Molecular recognition of a death-on-curing family toxin by a nanobody

A tyrosine on a strand of the target, flanked by nonpolar side chains, was the landmark of this site. The target was a type II toxin-antitoxin system toxin of the death-on-curing family, from a Chloroflexota bacterium, and the binder was a nanobody. Binding was never measured; every structure and outcome described here came from structure prediction.

Target sequence: MTPMRRFPSIETVIQVHADLISQFGGVPGIRDAEALESALLRPWVGDYDGIAAEAAALMEGLFHYRPFYDGNKRTATAIGEIFLQGNGYFIAVDDIFDAFYFFVQ

Starting nanobody: QVQLVESGGGLVQVGGSLRLSCVVSGSIFSISDVGWYRQAPGKRREMVADILPNGATIYAGSVKGRFTISRDNAKKTSYLQMNNVKPEDTGVYYCRLTKKPSYWGQGTQVTVSS

Co-folded model of the target and the binder:
């Protein structure tokens, strides 16, 4: 019944976060595992119509629910891009960090 | 009572350019994503570009660097600039407002010839 979307796994999100912390610094680790699960389920269980709305829902959850101690903004941005690219789409910006401001209100 | 009208389709040579327009009646335009979709014969309708109310843009990989989506909220119009067109760009192009329910235009034919 669900669309043929490819969603990033929780393991992928955790690894991407760890990589970003290693690269940019900050306190590693999951602050709230239930918040992380809720953020990843948001585009799946929510009533979102279209891949852009699904990406925004995913990014907003990862940013606003604060599942990690640090790096939630960078992780949200990276995971939003991975989600779009995994489904054959991309955000047209030179700096992926700037893409965050297009999706998250 | 929301209506979308595409225009600007036609015949274009391989490597050429074409600009499609989608004029929307209704105030919902400024708070909606505008998507451009295309459908080739025997294929599923696919999104080629989407532009959010705040101006963010998303593209299919197949049109990377060749298509540019834009919107003019004052004119309630979205544009799809198609550059360096290829034969695989041939199809009926539709604009869509992504809301519940979604609103679709009637489509405009684009034919790329060699």
């Amino acid at each position: 019944m669900t669309p043929m979307r490819r969603f990033p796994s929780i393991e992928t999100v955790i690894q991407v976060h760890a990589d970003l912390i290693s690269q940019f610094g900050g306190v590693p680790g999951i602050r709230d595992a239930e918040a992380l699960e809720s953020a990843l389920l948001r585009p799946w269980v929510g009533d979102y119509d279209g891949i852009a709305a699904e990406a925004a829902a995913l990014m907003e959850g990862l940013f606003h629910y604060r599942p990690f101690y640090d790096g939630n903004k960078r992780t949200a941005t990276a995971i939003g891009e991975i989600f779009l690219q995994g489904n054959g789409y991309f955000i047209a910006v030179d700096d992926i960090f700037d893409a965050f401001y297009f999706f998250v209100q | 009572q929301v209506q979308l009208v595409e225009s600007g389709g036609g015949l274009v040579q391989v490597g050429g350019s074409l600009r499609l327009s989608c004029v929307v009646s209704g105030s919902i335009f400024s708070i909606s994503d505008v998507g451009w979709y295309r459908q080739a014969p025997g294929k599923r309708r696919e999104m080629v570009a989407d532009i959010l109310p705040n101006g963010a843009t998303i593209y299919a990989g197949s049109v990377k660097g060749r298509f540019t989506i834009s919107r003019d909220n004052a004119k309630k119009t979205s544009y799809l600039q198609m550059n360096n067109v290829k034969p695989e760009d041939t199809g009926v192009y539709y604009c869509r407002l992504t809301k519940k329910p979604s609103y679709w235009g009637q489509g405009t034919q684009v034919t790329v010839s060699s």

Residues are numbered sequentially along each chain, without an antibody numbering scheme. At the start, binder Met47, Ile58 and Ala60 rested against that tyrosine, target Tyr89. The backbones of binder Thr57, Tyr59 and Gly61 hydrogen-bonded to those of target Ala92, Phe90 and Gly88, while CDR3 met target Asp47 and Asp49. Each variant was made from the current lead, the best design up to that point, and compared with it.

(1) Tyr59His in CDR2 and Ser102Asp in CDR3 left computed binding about level. His59 kept the backbone bond to target Phe90 but lacked the tyrosine's packing on Phe90 and Ala92. Asp102 replaced a hydrogen bond to target Asp49 with a nearby like charge. New CDR2 contacts with target Ile91, Val93 and Phe100 may have compensated. The starting design remained the lead.

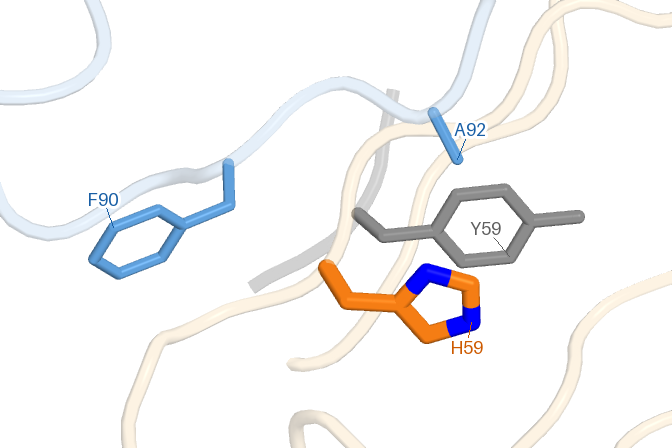
Tyr59His beside target Phe90 and Ala92, with the old side chain gray, the new one orange and target residues blue. Dashes in these pictures mark polar contacts in a single prediction; the discussion ignores those that don't recur across predictions.

(2) With Arg96Gln and Thr98Ile, both in CDR3, the nanobody was predicted to bind worse, and the changes were dropped. Arg96 had formed a salt bridge with target Asp49, which Thr98 only grazed. Glutamine cannot supply that charge pairing, but the variant could not be placed reliably, so its contacts were unknown.

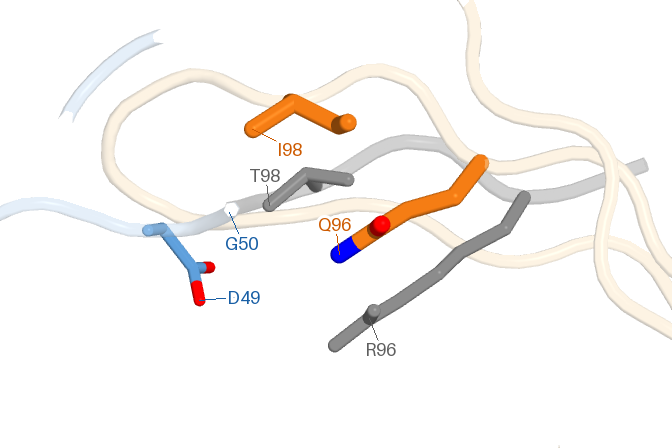
Arg96Gln and Thr98Ile with target Asp49 and Gly50.

(3) Thr98Gly with Ser102Ala sent computed binding sharply down, and neither was kept. Both changes removed hydroxyl groups near target Asp49, to which Ser102 had hydrogen-bonded. Glycine may also have loosened CDR3, although the model found no dependable binding arrangement to support either explanation.

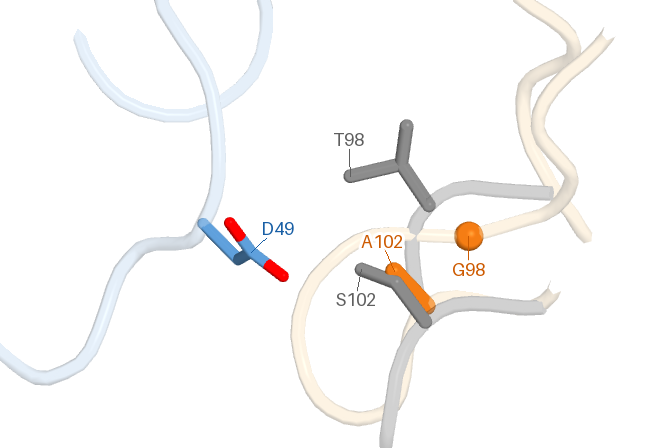
Ser102Ala and Thr98Gly near target Asp49, with the variant laid onto the earlier design's pose.

(4) The CDR2 pair Thr57Met and Tyr59Leu was predicted to bind better and became the current lead. The backbone bonds to target Ala92 and Phe90 survived. Leu59 still packed against Phe90, though it no longer reached Ala92. A smaller aliphatic side chain may have suited this strand edge, but the contacts showed no obvious gain.

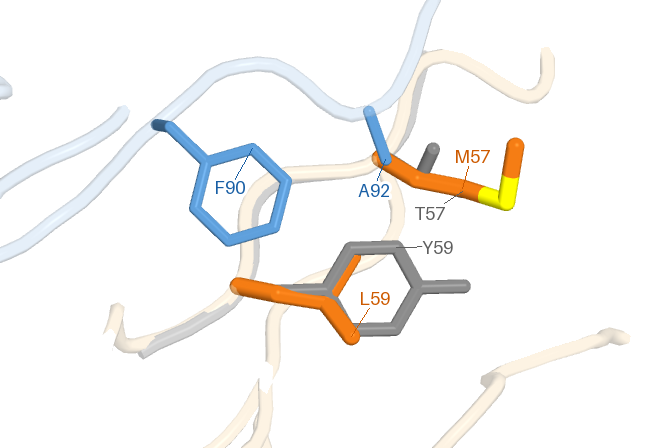
Tyr59Leu and Thr57Met with target Phe90 and Ala92.

(5) Computed binding went up with Asn54Gly in CDR2 and Arg96Lys in CDR3, and both were carried forward. Position 54 had no stable contact before or after. Lys96 preserved the salt bridge to target Asp49 and added a hydrogen bond to its backbone, a plausible benefit of the compact ammonium group. Binder Asp33, Arg44 and Leu52 also gained packing on target Phe103, Pro3 and Ala99, respectively. Neither change could be credited alone.

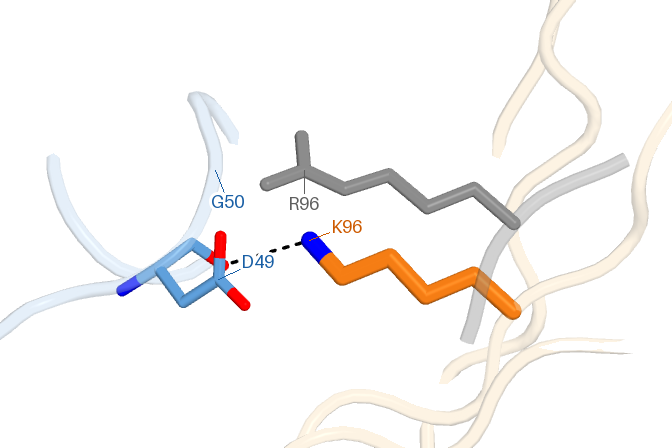
Arg96Lys with target Asp49 and Gly50.

(6) Ala56Pro, in CDR2, made the nanobody less likely to bind, by the model, and was discarded. Proline packed against target Val93 and Ala99, which alanine had only brushed. However, binder Arg44 lost its packing on target Pro3, and binder Lys100 its packing on target Asp47. The rigid ring may have improved local contact at the expense of the overall fit.

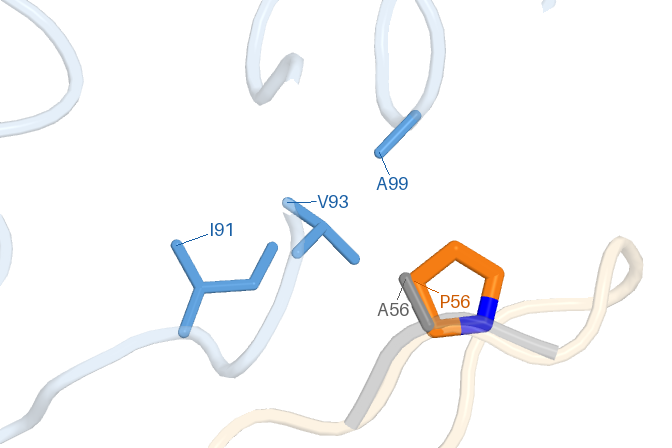
Ala56Pro with target Ile91, Val93 and Ala99.

(7) Lys96Gln alone lowered computed binding, so lysine stayed. Glutamine still hydrogen-bonded to target Asp49, and binder Ser102 gained packing there, but the salt bridge and the bond to the aspartate's backbone were gone. A neutral donor thus appeared to be a poor substitute for a positive charge.

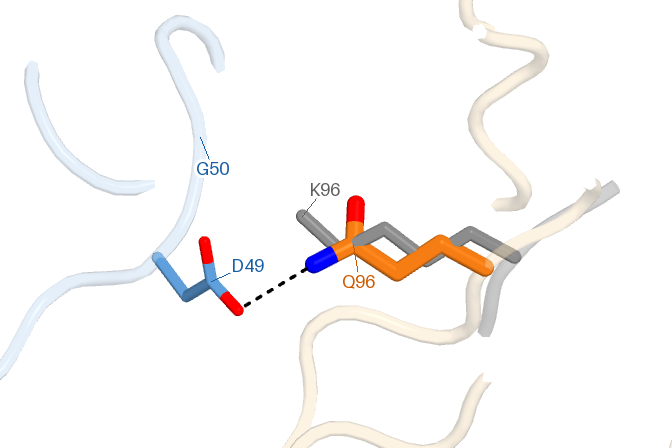
Lys96Gln with target Asp49 and Gly50.

(8) Met57Thr and Leu59Tyr, which restored the starting residues, were predicted to bind worse and were not adopted. Thr57 made a backbone bond to target Ala92, which Met57 had only skimmed in the current lead. Tyr59 kept the backbone bond to target Phe90 but lacked leucine's packing on it, and binder Pro53 and Ile58 lost contact with target Phe103 and Ala52, respectively. The result agreed with variant 4.

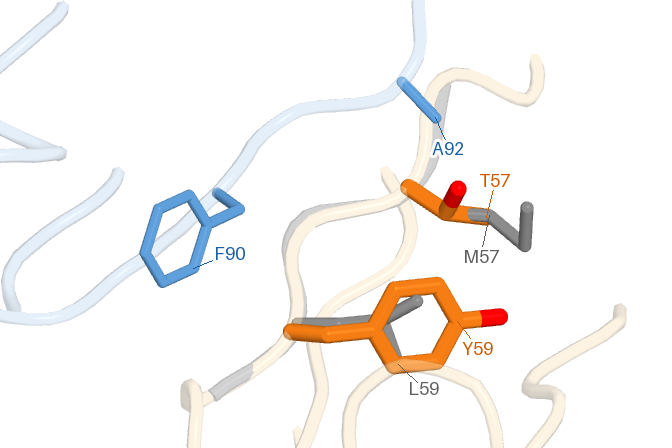
Leu59Tyr and Met57Thr with target Phe90 and Ala92.

(9) Asp33Thr in CDR1 with Leu52Arg in CDR2 was far less likely to bind, by the model, and was set aside. Thr33 lost the aspartate's contact with target Phe103. Arg52 reached that ring but gave up leucine's packing on target Ala99 and Phe100. Placing a charge against this nonpolar helix face was probably costly, although the two changes were not separated.

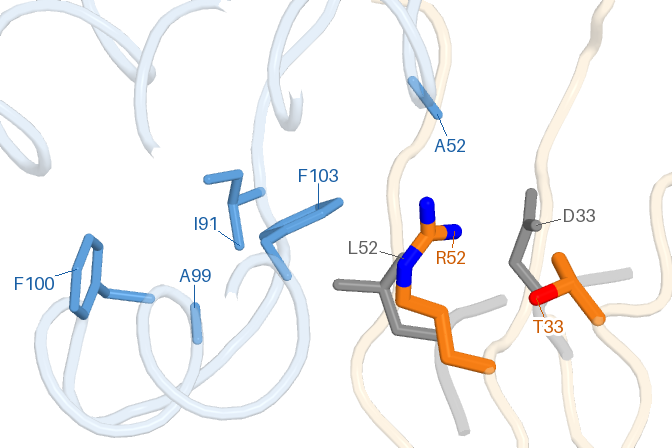
Leu52Arg and Asp33Thr with target Ala52, Ile91, Ala99, Phe100 and Phe103.

(10) Under Lys96Arg and Lys100Asn, computed binding went down, and both CDR3 lysines were retained. Arg96 kept the salt bridge to target Asp49 without the backbone bond. Lys100 had packed on target Asp47 and hydrogen-bonded to its backbone, whereas the shorter, neutral asparagine scarcely reached it. Either loss could have mattered.

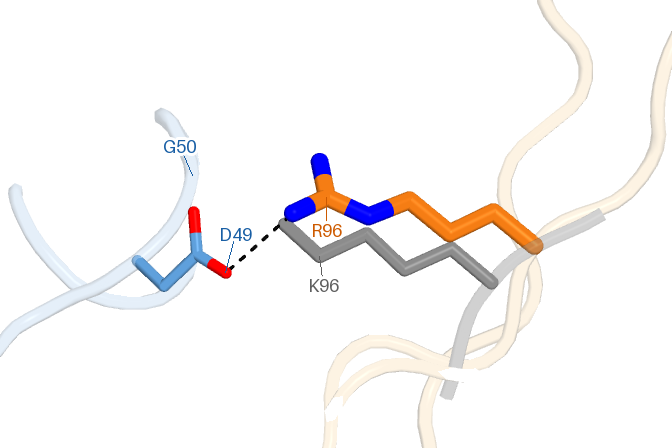
Lys96Arg with target Asp49 and Gly50.

(11) The variant carrying Ile31Thr and Asp33Ile in CDR1 was predicted to bind better and took over as the current lead. Thr31 packed on target Phe102, where isoleucine had made no lasting contact. Ile33 kept the contact with target Phe103 and added Ala52, replacing a carboxylate with a side chain better suited to nonpolar neighbours. Binder Pro53 and Ile58 gained target Phe102 and Leu84, respectively. These gains apparently outweighed the packing lost by binder Leu59 and Lys100.

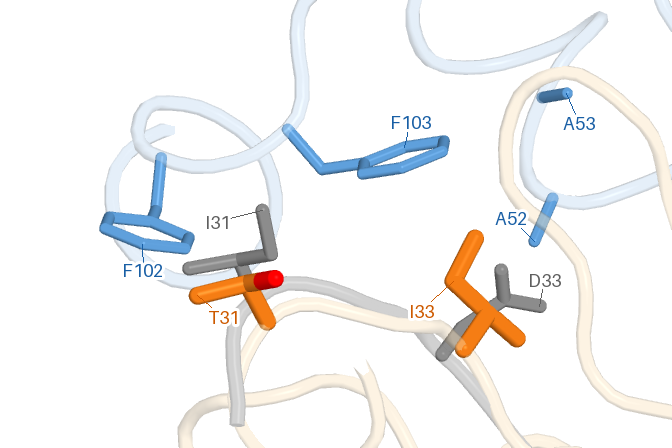
Asp33Ile and Ile31Thr with target Ala52, Ala53, Phe102 and Phe103.

(12) Pro53Ser and Leu59Tyr in CDR2 caused a large fall in computed binding and were dropped. Pro53 had lain against target Phe102, and Leu59 had made a backbone bond with target Phe90. Serine offers less nonpolar surface and less backbone restraint than proline, but no reliable complex emerged to show what had been lost.

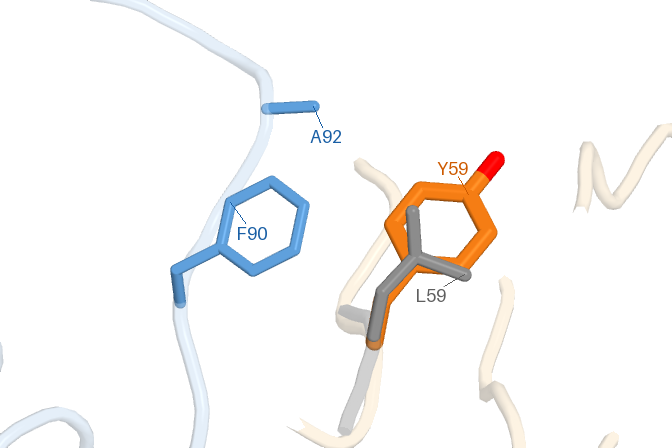
Leu59Tyr with target Phe90 and Ala92.

(13) With Leu59Ala in CDR2 and Ser102Asn in CDR3, binding was less likely, by the model, and the lead stood. Ala59 kept the backbone bond to target Phe90 and packed on it, while Asn102 kept the hydrogen bond to target Asp49 and added packing. The losses lay at target Tyr89, which no longer had its backbone bond with binder Met47 or its packing with binder Ile58. A shift along the strand may have been responsible.

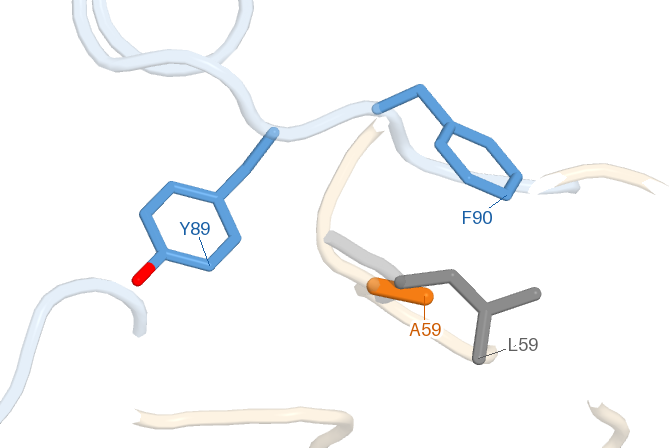
Leu59Ala with target Tyr89 and Phe90.

(14) Met57Val with Ile58Val, in CDR2, was predicted to bind much worse and was discarded. Val57 made a backbone bond to target Ala92. Ile58 had nestled among target Ala52, Leu84, Tyr89, Ile91 and Phe100, but valine, one carbon smaller, held only Tyr89. An underfilled hydrophobic pocket was the likeliest explanation, though Ile58Val was not tried alone.

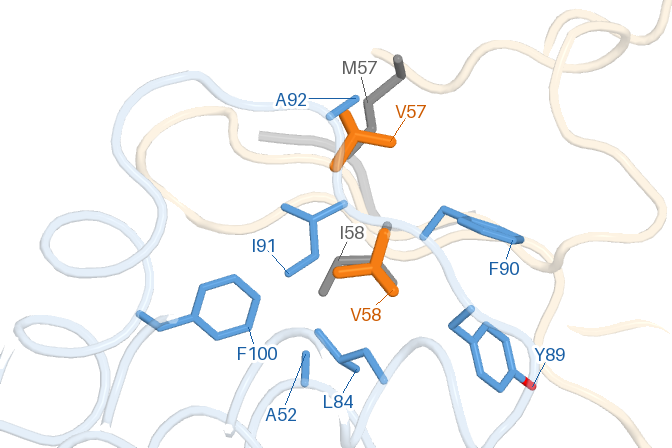
Ile58Val and Met57Val with target Ala52, Leu84, Tyr89, Phe90, Ile91, Ala92 and Phe100.

(15) Leu59Tyr by itself brought computed binding down, and leucine was kept. The backbone bond to target Phe90 persisted, and binder Ala56 and Met57 gained contacts with target Val93 and Ala92, but binder Pro53 left target Phe102. The larger ring may have shifted CDR2. Because this decline was smaller than in variant 12, Pro53Ser had probably added to the loss there.

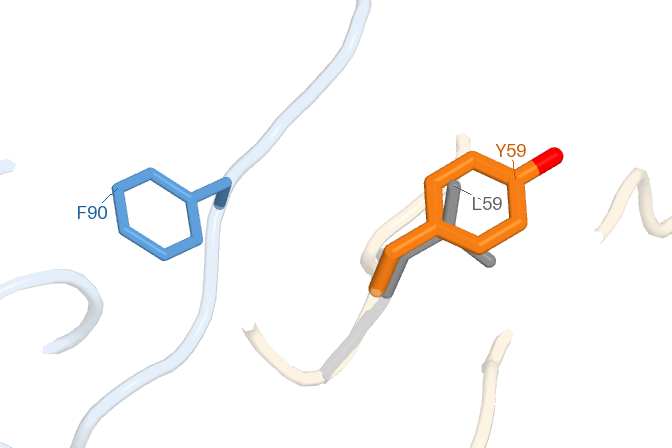
Leu59Tyr with target Phe90.

(16) Leu52Met and Pro53Phe in CDR2 left the nanobody much less likely to bind, by the model, and neither was adopted. Met52 held target Phe100 but lost Ala99, while Phe53 packed on target Phe102 as proline had. So small a difference in contacts did not explain the size of the drop; loop shape, no longer restrained by proline, may have mattered.

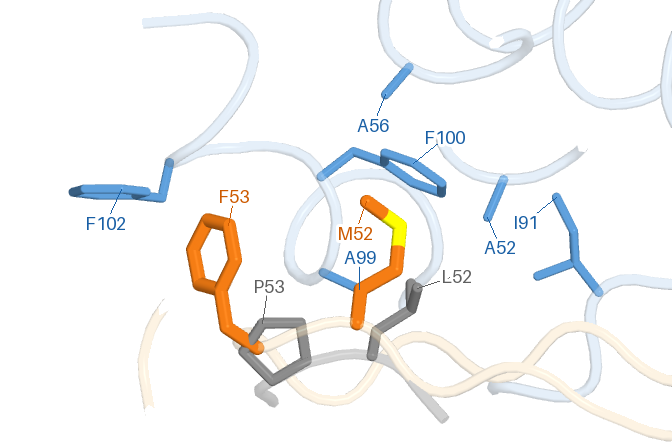
Leu52Met and Pro53Phe with target Ala52, Ala56, Ile91, Ala99, Phe100 and Phe102.

(17) Combining Leu59Tyr with Lys99Gly in CDR3 gave worse predicted binding, leaving the lead unchanged. Neither lysine nor glycine at binder position 99 had a settled contact. Tyr59 kept its backbone bond to target Phe90, but binder Pro53 again lost target Phe102, and binder Ile58 lost target Leu84. The tyrosine alone could have accounted for the outcome.

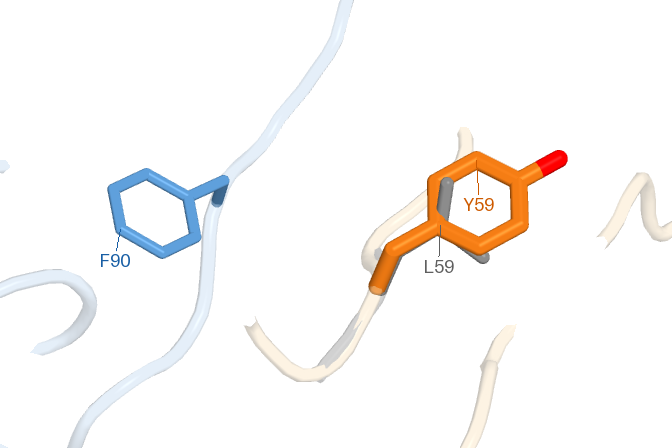
Leu59Tyr with target Phe90.

(18) Computed binding went down with Ile33Phe in CDR1, so isoleucine remained. Phenylalanine kept the contacts with target Ala52 and Phe103 and added Ala53. The contacts therefore did not explain the decline, although a rigid ring may have fitted this space less comfortably than a branched aliphatic group.

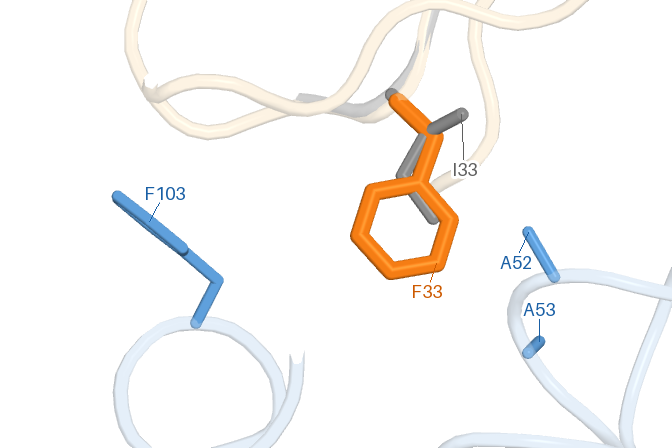
Ile33Phe with target Ala52, Ala53 and Phe103.

(19) Ile28Thr, in CDR1, was predicted to bind better and was kept. Neither residue touched the target consistently, so any benefit was presumably indirect, perhaps from a more polar side chain on the loop surface.

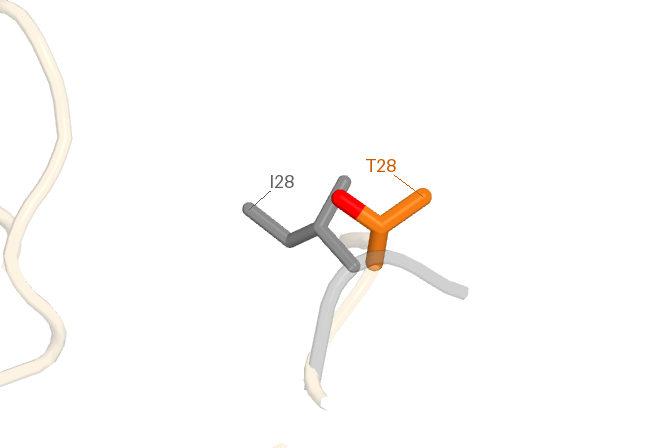
Ile28Thr, with no target residue close enough to be drawn.

Variant 19 was the best design overall and was predicted to bind far better than the start, with a confidently modelled interface. It carried Ile28Thr, Ile31Thr, Asp33Ile, Asn54Gly, Thr57Met, Tyr59Leu and Arg96Lys.

Final nanobody: QVQLVESGGGLVQVGGSLRLSCVVSGSTFSTSIVGWYRQAPGKRREMVADILPGGAMILAGSVKGRFTISRDNAKKTSYLQMNNVKPEDTGVYYCKLTKKPSYWGQGTQVTVSS

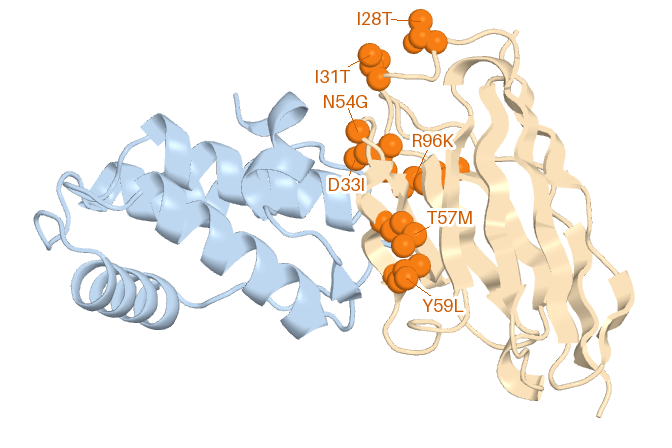
The whole final complex, with the target pale blue, the binder pale orange and side chains that differ from the start as orange spheres.

For this target, the predictions favored close-fitting nonpolar side chains beside a paired strand. Binder Ile58 filled the pocket formed by target Ala52, Leu84, Tyr89 and Ile91, with binder Met47 and Ala60 also covering Tyr89. Binder Leu59 and Gly61 supplied backbone bonds to target Phe90 and Gly88. Against the target's helices, the favored binder residues were Thr31 on Phe102, Ile33 on Ala52, Ala53 and Phe103, Leu52 on Ala99 and Phe100, and Pro53 on Phe103. At target Asp49, the model preferred a positive charge at binder position 96, with lysine in the best designs and Ser102 hydrogen-bonding alongside.

The single changes that the predictions disfavored in the binder were phenylalanine at 33, proline at 56, tyrosine in place of Leu59 and neutral glutamine at 96. Paired changes also argued, less directly, against shrinking Ile58, putting a charge at 52, replacing Pro53 or removing the hydroxyls at 98 and 102 together.